# A nanobody against a bacterial helix-turn-helix protein, step by step

The starting design is a 115-residue nanobody that sits against a patch of helix and loop on a bacterial HTH cro/C1-type domain-containing protein, touching it with all three of its CDR loops.

Target sequence: MTLLREAIGERLRRTRTSQRRTLREVSRVARVSLGYLSEVERGRKEPSSELLGSICVALDLPLDELLRRVADDLGPVYIPDVPDTLAAELVAA

Starting nanobody: QLQLVESGGGLVQAGGSMRLSCAASRNISFYSMGWHRQAPGKQRELVAKIAGNYANYADSVKGRFTISRDNTKNTVYLQMNSLKVEDTAVYYCAAREFGSPKEYWGQGTQVTVSS

The two are predicted to dock like this:
């Protein structure tokens, strides 16, 4: 089960690396420290909406498109075919 | 292939205003569009960027410059007010399809601010 902040961080990291840009380059444009951006990408920090927006603009990936891609990365909620409802899947964010 | 052509540059008096345009050869709805500048002897720097409904500005131009776009005309604008001699540079339009690795650049337009 993946936390939302982990899914966001991984998508941000994949986007940055696909563009062949370093943490230093993106953090400078986003106006965040290199260490902070690294922690966000690793899912260890939850950025404010404002900071996440700035990172998205720096990556040329607007926030609404980021969220769409994160939703795709998390996938649909699957409920196993279990008689007598022995199991329930929590909705992932 | 996306082509970008800047226009609107020239000579302007300090304190004056100027609007740059960047005409794109294709629909720009799914592109992040931006303006960069390079002064003589300096590194190219980001001036302003717009992606979806979000814009971001360099500190040196915040409050004086406004980026905007018209998707029906495939054109991005940079409105520059309260111009300073320090704003003298070649201004480049840049574009990137959302999240993609490929970036497109225009040829640049010269802006010269005289005192």
């Amino acid at each position: 089960m993946t936390l939302l902040r982990e899914a966001i961080g991984e998508r941000l990291r994949r986007t940055r690396t696909s563009q062949r840009r370093t943490l230093r380059e993106v953090s400078r444009v986003a106006r965040v420290s290199l260490g902070y951006l690294s922690e966000v990408e690793r899912g260890r920090k939850e950025p404010s909406s404002e900071l996440l927006g700035s990172i998205c603009v720096a990556l040329d990936l607007p926030l609404d498109e980021l969220l769409r891609r994160v939703a795709d990365d998390l996938g649909p909620v699957y409920i196993p075919d279990v008689p007598d409802t022995l199991a329930a899947e929590l909705v992932a964010a | 292939q996306l082509q970008l052509v800047e226009s609107g540059g020239g000579l302007v008096q300090a304190g004056g205003s100027m609007r740059l345009s960047c005409a794109a050869s294709r629909n720009i709805s799914f592109y992040s569009m931006g303006w960069h500048r390079q002064a003589p002897g300096k590194q190219r720097e980001l001036v302003a960027k717009i992606a979806g409904n979000y814009a971001n500005y360099a500190d040196s131009v915040k409050g004086r410059f406004t980026i905007s776009r018209d998707n029906t005309k495939n054109t991005v604008y940079l409105q520059m007010n309260s111009l300073k001699v320090e704003d003298t540079a070649v201004y480049y339009c840049a574009a990137r399809e959302f999240g993609s690795p490929k970036e497109y650049w225009g040829q640049g337009t010269q802006v010269t601010v005289s005192s």

The structures and outcomes here are all predictions, with no measured affinity behind them. Residues are numbered sequentially along each chain, without an antibody numbering scheme.

Much of the nanobody gathers around the target's Asp60. Lys49 in CDR2 and Arg96 in CDR3 form salt bridges with it, Ser32 in CDR1 adds a hydrogen bond, and Gly99 in CDR3 bonds to it backbone to backbone. Nearby, the binder's Ala51 and Phe98 rest against the target's Pro62, while Asp59 in the nanobody framework pairs with the target's Arg31.

Each step mutates the current lead, meaning the best design so far, and is ranked against it. A variant that ranks better takes over. Otherwise its mutations are dropped.

## CDR3 along the target's Gln19, Asp60 and Pro62

Step 1 is R96W. The binder's Arg96 lies against the target's Gln19 and forms a salt bridge with Asp60, though it also sits near the like charge of the target's Arg21. The variant ranks worse, and it has no reliable predicted placement on the target. Tryptophan removes both the repulsion and the salt bridge, so the bridge probably matters more, although a bulky ring may also fit poorly.

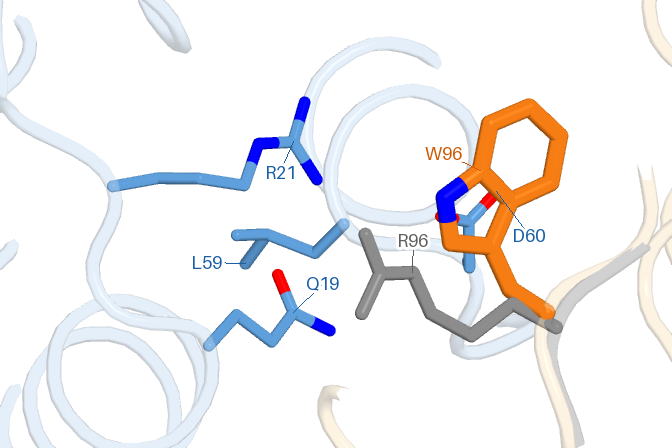
R96W overlaid on the starting pose near target Gln19, Arg21 and Asp60, with the old side chain gray, the new one orange and target residues blue. In every panel, a dashed line is a polar contact in that particular model; the text goes by what most predictions agree on, which may be fewer bonds.

Step 2, P101N, replaces a CDR3 proline that only grazes the target's Ser18 and Gln19. This also ranks worse, with an uncertain binding mode. Such light contact does not explain the result. Proline restricts the backbone, so it may help hold CDR3 in shape.

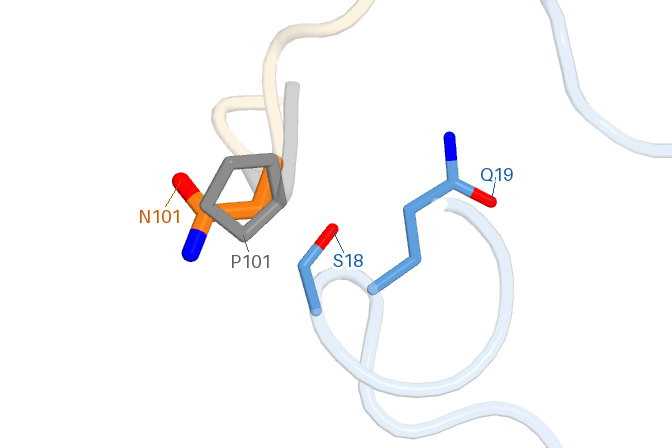
P101N beside the target's Ser18 and Gln19.

In step 3, R96Y/F98N changes the salt-bridging arginine together with Phe98, whose ring lies on the target's Pro62 and whose backbone hydrogen-bonds to the target's Arg69. The pair ranks worse than the current lead and cannot be placed with confidence. A positive charge and a nonpolar surface disappear together, so the cost cannot be assigned to either.

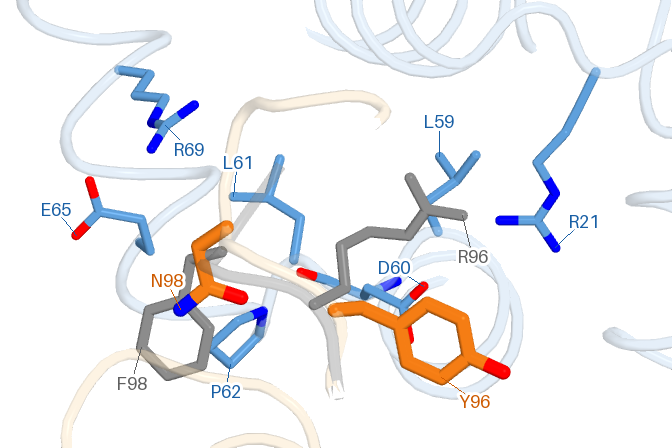
R96Y/F98N overlaid on the starting pose, with target residues including Asp60, Pro62 and Arg69.

G99L, in step 4, adds a branched side chain to the glycine that bonds to the backbone of the target's Asp60. The result ranks worse, and its contacts are too uncertain to read. Glycine permits close approaches and unusual backbone angles, and leucine plausibly interferes with one or both.

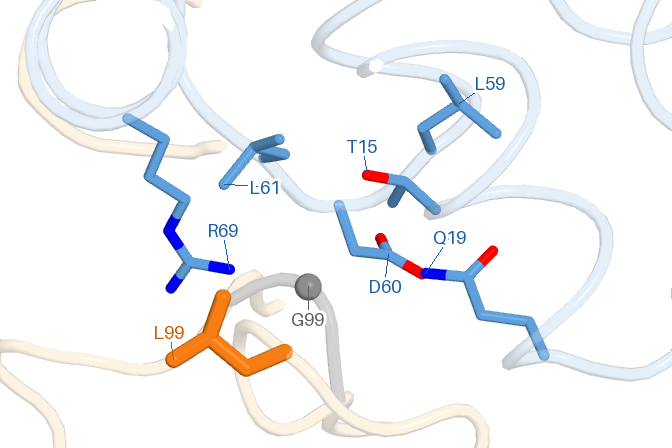
G99L overlaid on the starting pose near the target's Thr15, Gln19, Asp60 and Arg69.

Step 5 returns to the ring on the target's Pro62 with a single mutation, F98D. It ranks worse, and no dependable pose emerges. Aspartate offers little surface for proline to lie against, and it brings a negative charge toward the target's Asp60 and Glu65. Either effect could hurt.

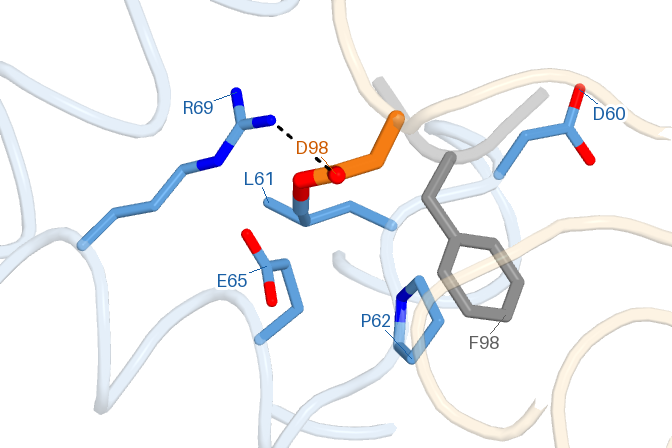
F98D with the target's Asp60, Leu61, Pro62, Glu65 and Arg69.

## CDR1 and CDR2 around the Asp60 loop

Step 6 is A51G, which removes the CDR2 methyl group touching the target's Pro62. The variant ranks worse, leaving its position on the target in doubt. Even this small nonpolar contact may count, or glycine may make the loop too flexible.

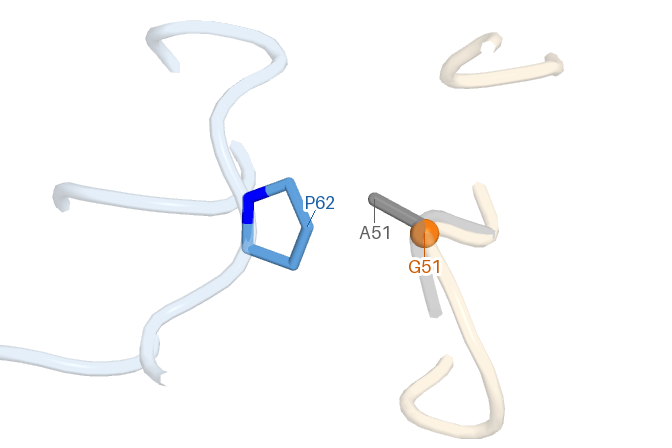
A51G overlaid on the starting pose beside the target's Pro62.

Step 7, S32R/R96Y, alters two partners of the target's Asp60: the hydrogen-bonding Ser32 and the salt-bridging Arg96. In effect, an arginine moves from CDR3 to CDR1. This combination ranks worse and yields no trustworthy complex. A positive charge at another position apparently does not make up for the original arrangement, perhaps because salt bridges and hydrogen bonds depend on geometry.

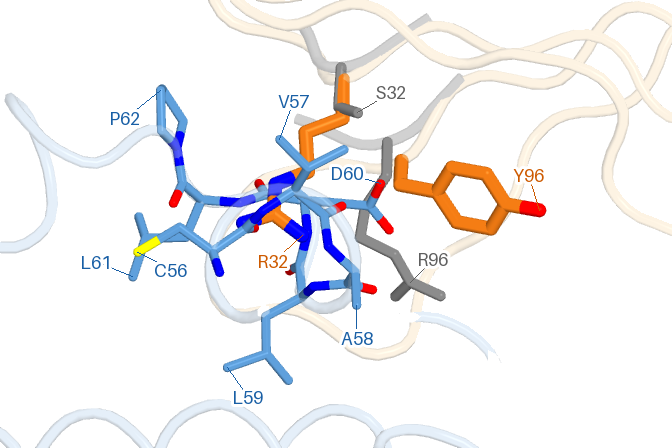
S32R/R96Y overlaid on the starting pose, with the target's Cys56 through Pro62.

## The rim and the nonpolar patch

Step 8 swaps two aromatic residues with Y57W/F98Y. The binder's Tyr57 only brushes the target's Arg31, while Phe98 contacts the target's Pro62 and Arg69. The variant ranks better and becomes the current lead, carrying both mutations forward.

Trp57 makes a hydrogen bond from its backbone to the target's Arg31. Tyr98 keeps the contacts of phenylalanine and also reaches the target's Glu65. A ring with a polar tip plausibly suits a proline that has an acidic neighbor, but this step cannot show which mutation brings the gain.

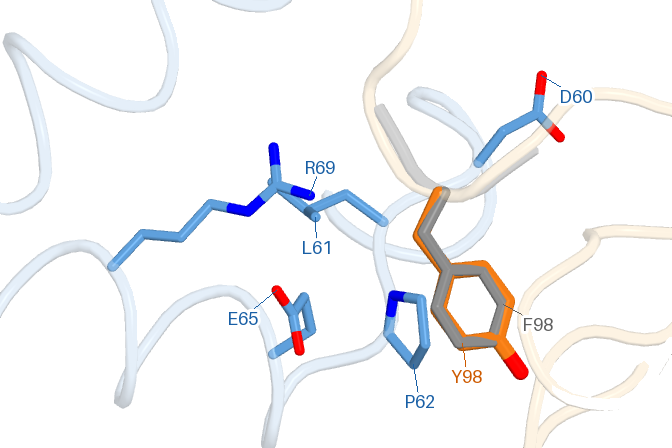
F98Y among the target's Asp60, Leu61, Pro62, Glu65 and Arg69.

In step 9, S100Y puts a large ring in place of a CDR3 serine that has only slight contact with the target's Gln19. It ranks worse than the new lead. Tyr100 still just skims Gln19. Elsewhere, the binder's Asn56 gains a hydrogen bond to the backbone of the target's Ser54, but Gly99 loses its bond to the target's Asp60. The added bulk seems to shift CDR3 at the expense of a central contact.

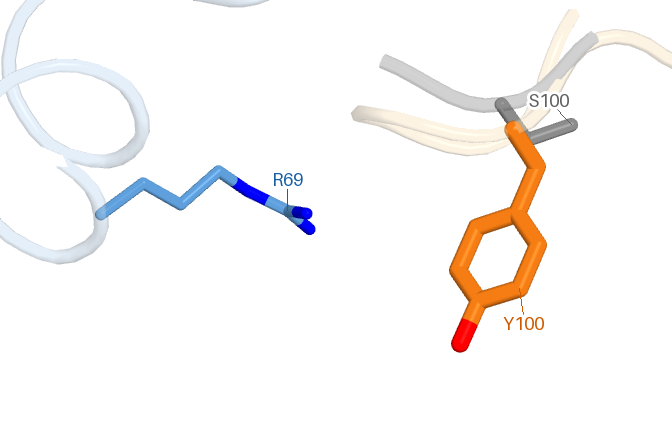
S100Y shown with the target's Arg69.

Step 10, A51F/Y54V, enlarges one CDR2 residue and shrinks another. In the current lead, Ala51 touches the target's Pro62, and Tyr54 lies against the target's Val57 and Leu63. This one ranks far worse, with no credible pose to inspect. A rigid phenyl ring may be too much for position 51, valine may fall short of the surface tyrosine covers, or both.

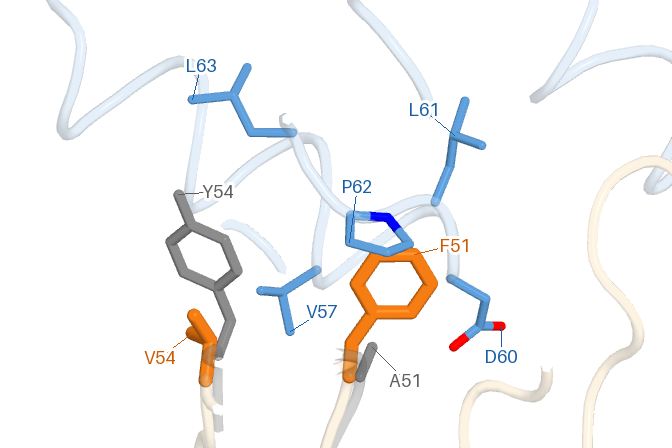
A51F/Y54V overlaid on the lead's pose, with target residues including Val57, Pro62 and Leu63.

W57K, in step 11, replaces the tryptophan whose backbone bonds to the target's Arg31. The ranking is essentially unchanged, and the current lead keeps Trp57. Lys57 makes the same backbone bond, while the binder's Lys62 now comes near the like charge of Arg31.

A contact made through the backbone could explain why such different side chains do about equally well. That tolerance also hints that F98Y matters more than Y57W in step 8, though F98Y is never tested alone.

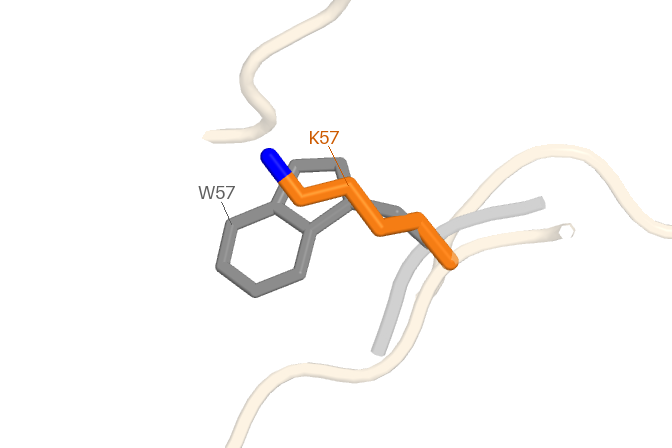
W57K, with no target residue close enough to be drawn.

Step 12 is Y54M/G99L, changing the tyrosine on the target's Val57 and Leu63 along with the glycine bonded to the target's Asp60. Together they rank worse.

Met54 touches the target's Gly53 and Leu63. Leu99 gives up the Asp60 bond, lies against the target's Thr15 and Arg69, and bonds through its backbone to the target's Ser18. The binder's Pro101 settles against the target's Gln19 and Arg20, while Tyr98 loses its bond to Arg69. CDR3 appears to be reseated, and its new contacts may not repay the lost bonds. That fits G99L alone in step 4, although Y54M could contribute.

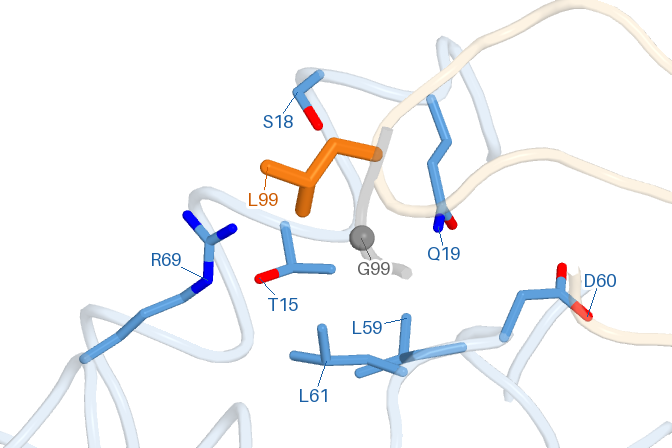
G99L with target residues including Thr15, Ser18, Asp60 and Arg69.

## The Gln19 helix and the surface beside Pro62

Step 13, P101I, puts a branched hydrophobic residue in place of the proline that lightly touches the target's Ser18 and Gln19. The variant ranks far worse, and its placement is unresolved. With polar asparagine and nonpolar isoleucine both falling behind proline, the likely need here is its constraint on the backbone.

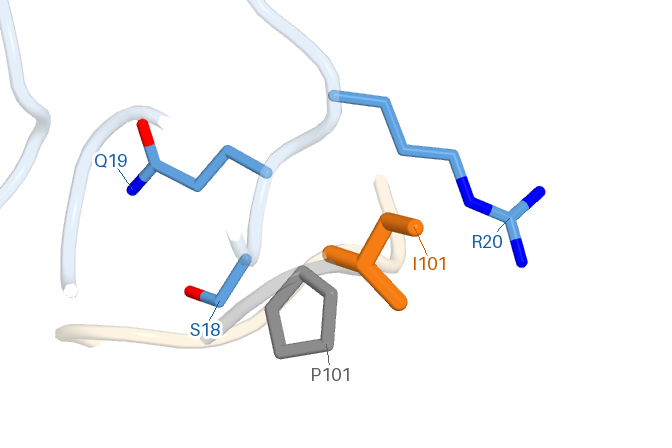
P101I near the target's Ser18, Gln19 and Arg20.

In step 14, A51M lengthens the small CDR2 side chain resting on the target's Pro62. It ranks better, and Met51 joins the current lead.

Methionine spreads across the target's Val57, Asp60, Leu61 and Pro62. The binder's Lys49 gains a hydrogen bond to the backbone of Val57 and keeps its salt bridge to Asp60, though it no longer lies snugly against that residue. Tyr54 loses touch with the target's Leu63. A flexible, unbranched chain probably fills space that alanine leaves open and glycine leaves emptier still. Phenylalanine may be too rigid to do the same, but Y54V clouds that comparison.

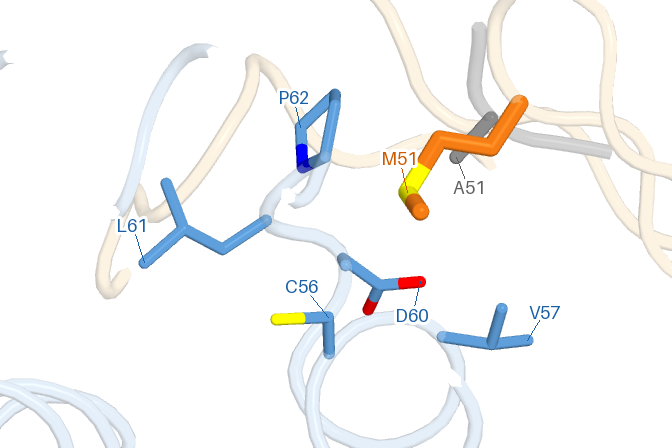
A51M with the target's Cys56, Val57, Asp60, Leu61 and Pro62.

Step 15, R96K/P101I, exchanges the arginine paired with the target's Asp60 for another positive residue, and again replaces the proline beside the target's Ser18 and Gln19. The double mutant ranks far worse and has no well-defined predicted complex. P101I causes a large drop by itself in step 13, so this says little about whether lysine can stand in for arginine.

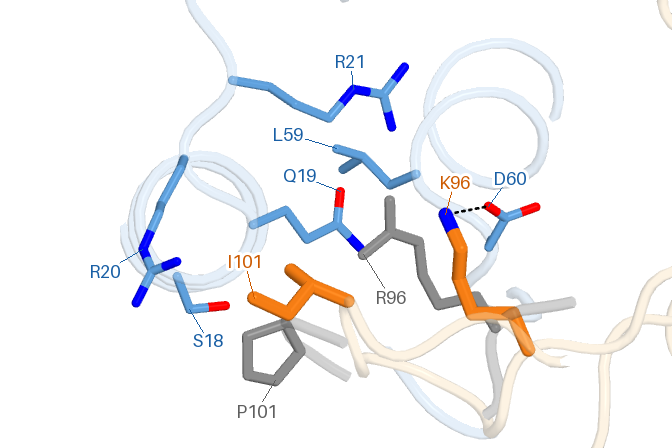
R96K/P101I with target residues including Ser18, Gln19, Arg21 and Asp60.

Step 16 is S100G, which strips the side chain from the serine that skims the target's Gln19. The variant ranks better and takes over as the current lead. Gly100 forms a hydrogen bond from its backbone to Gln19, while the binder's Lys49 loses its packing against the target's Val57 but keeps the hydrogen bond. Glycine probably lets the loop turn its backbone toward the target, a preference for smallness and flexibility that also fits the result with tyrosine.

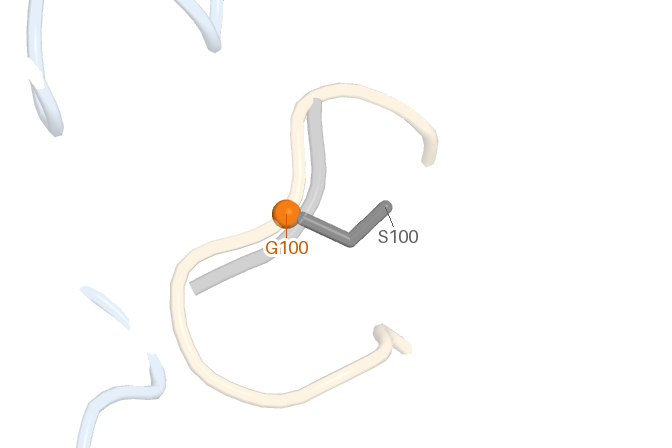
S100G, with no target residue near enough to be drawn.

## The whole interface

The design from step 16 is the best of the series. It carries A51M/Y57W/F98Y/S100G, ranks far better than the start, and has a confidently predicted interface.

Final nanobody: QLQLVESGGGLVQAGGSMRLSCAASRNISFYSMGWHRQAPGKQRELVAKIMGNYANWADSVKGRFTISRDNTKNTVYLQMNSLKVEDTAVYYCAAREYGGPKEYWGQGTQVTVSS

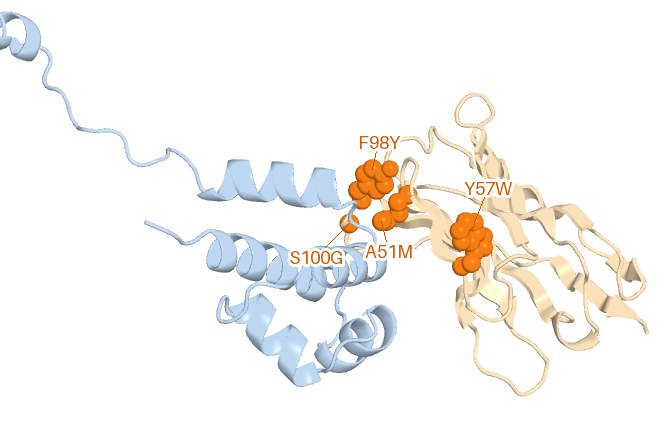
The final complex, with the target pale blue, the binder pale orange and the side chains that differ from the start as orange spheres.

The predictions favor a binder that surrounds the target's Asp60 with complementary partners: positive side chains at Lys49 and Arg96, a small hydrogen-bonding one at Ser32, and the backbone of Gly99. Every variant that replaces Arg96 or Gly99 ranks worse. The case for Lys49 and Ser32 rests mainly on their modelled contacts, as does that for the salt bridge from the binder's Asp59 to the target's Arg31.

Around the target's Pro62, they favor nonpolar cover from a long, flexible methionine at binder position 51 and an aromatic ring at 98, tyrosine in the best design. In CDR3 they favor Gly99, Gly100 and Pro101, a run that seems to present the backbone for hydrogen bonding. Binder position 57 is more forgiving, accepting tryptophan or lysine about equally.

The binder mutations to avoid, on these predictions, are an aromatic residue at 96, a short acidic one at 98, glycine at 51, bulk at 99 or 100, and loss of the proline at 101. Extra contact appears to help when it leaves the hydrogen bonds and salt bridges to the target's Asp60 in place.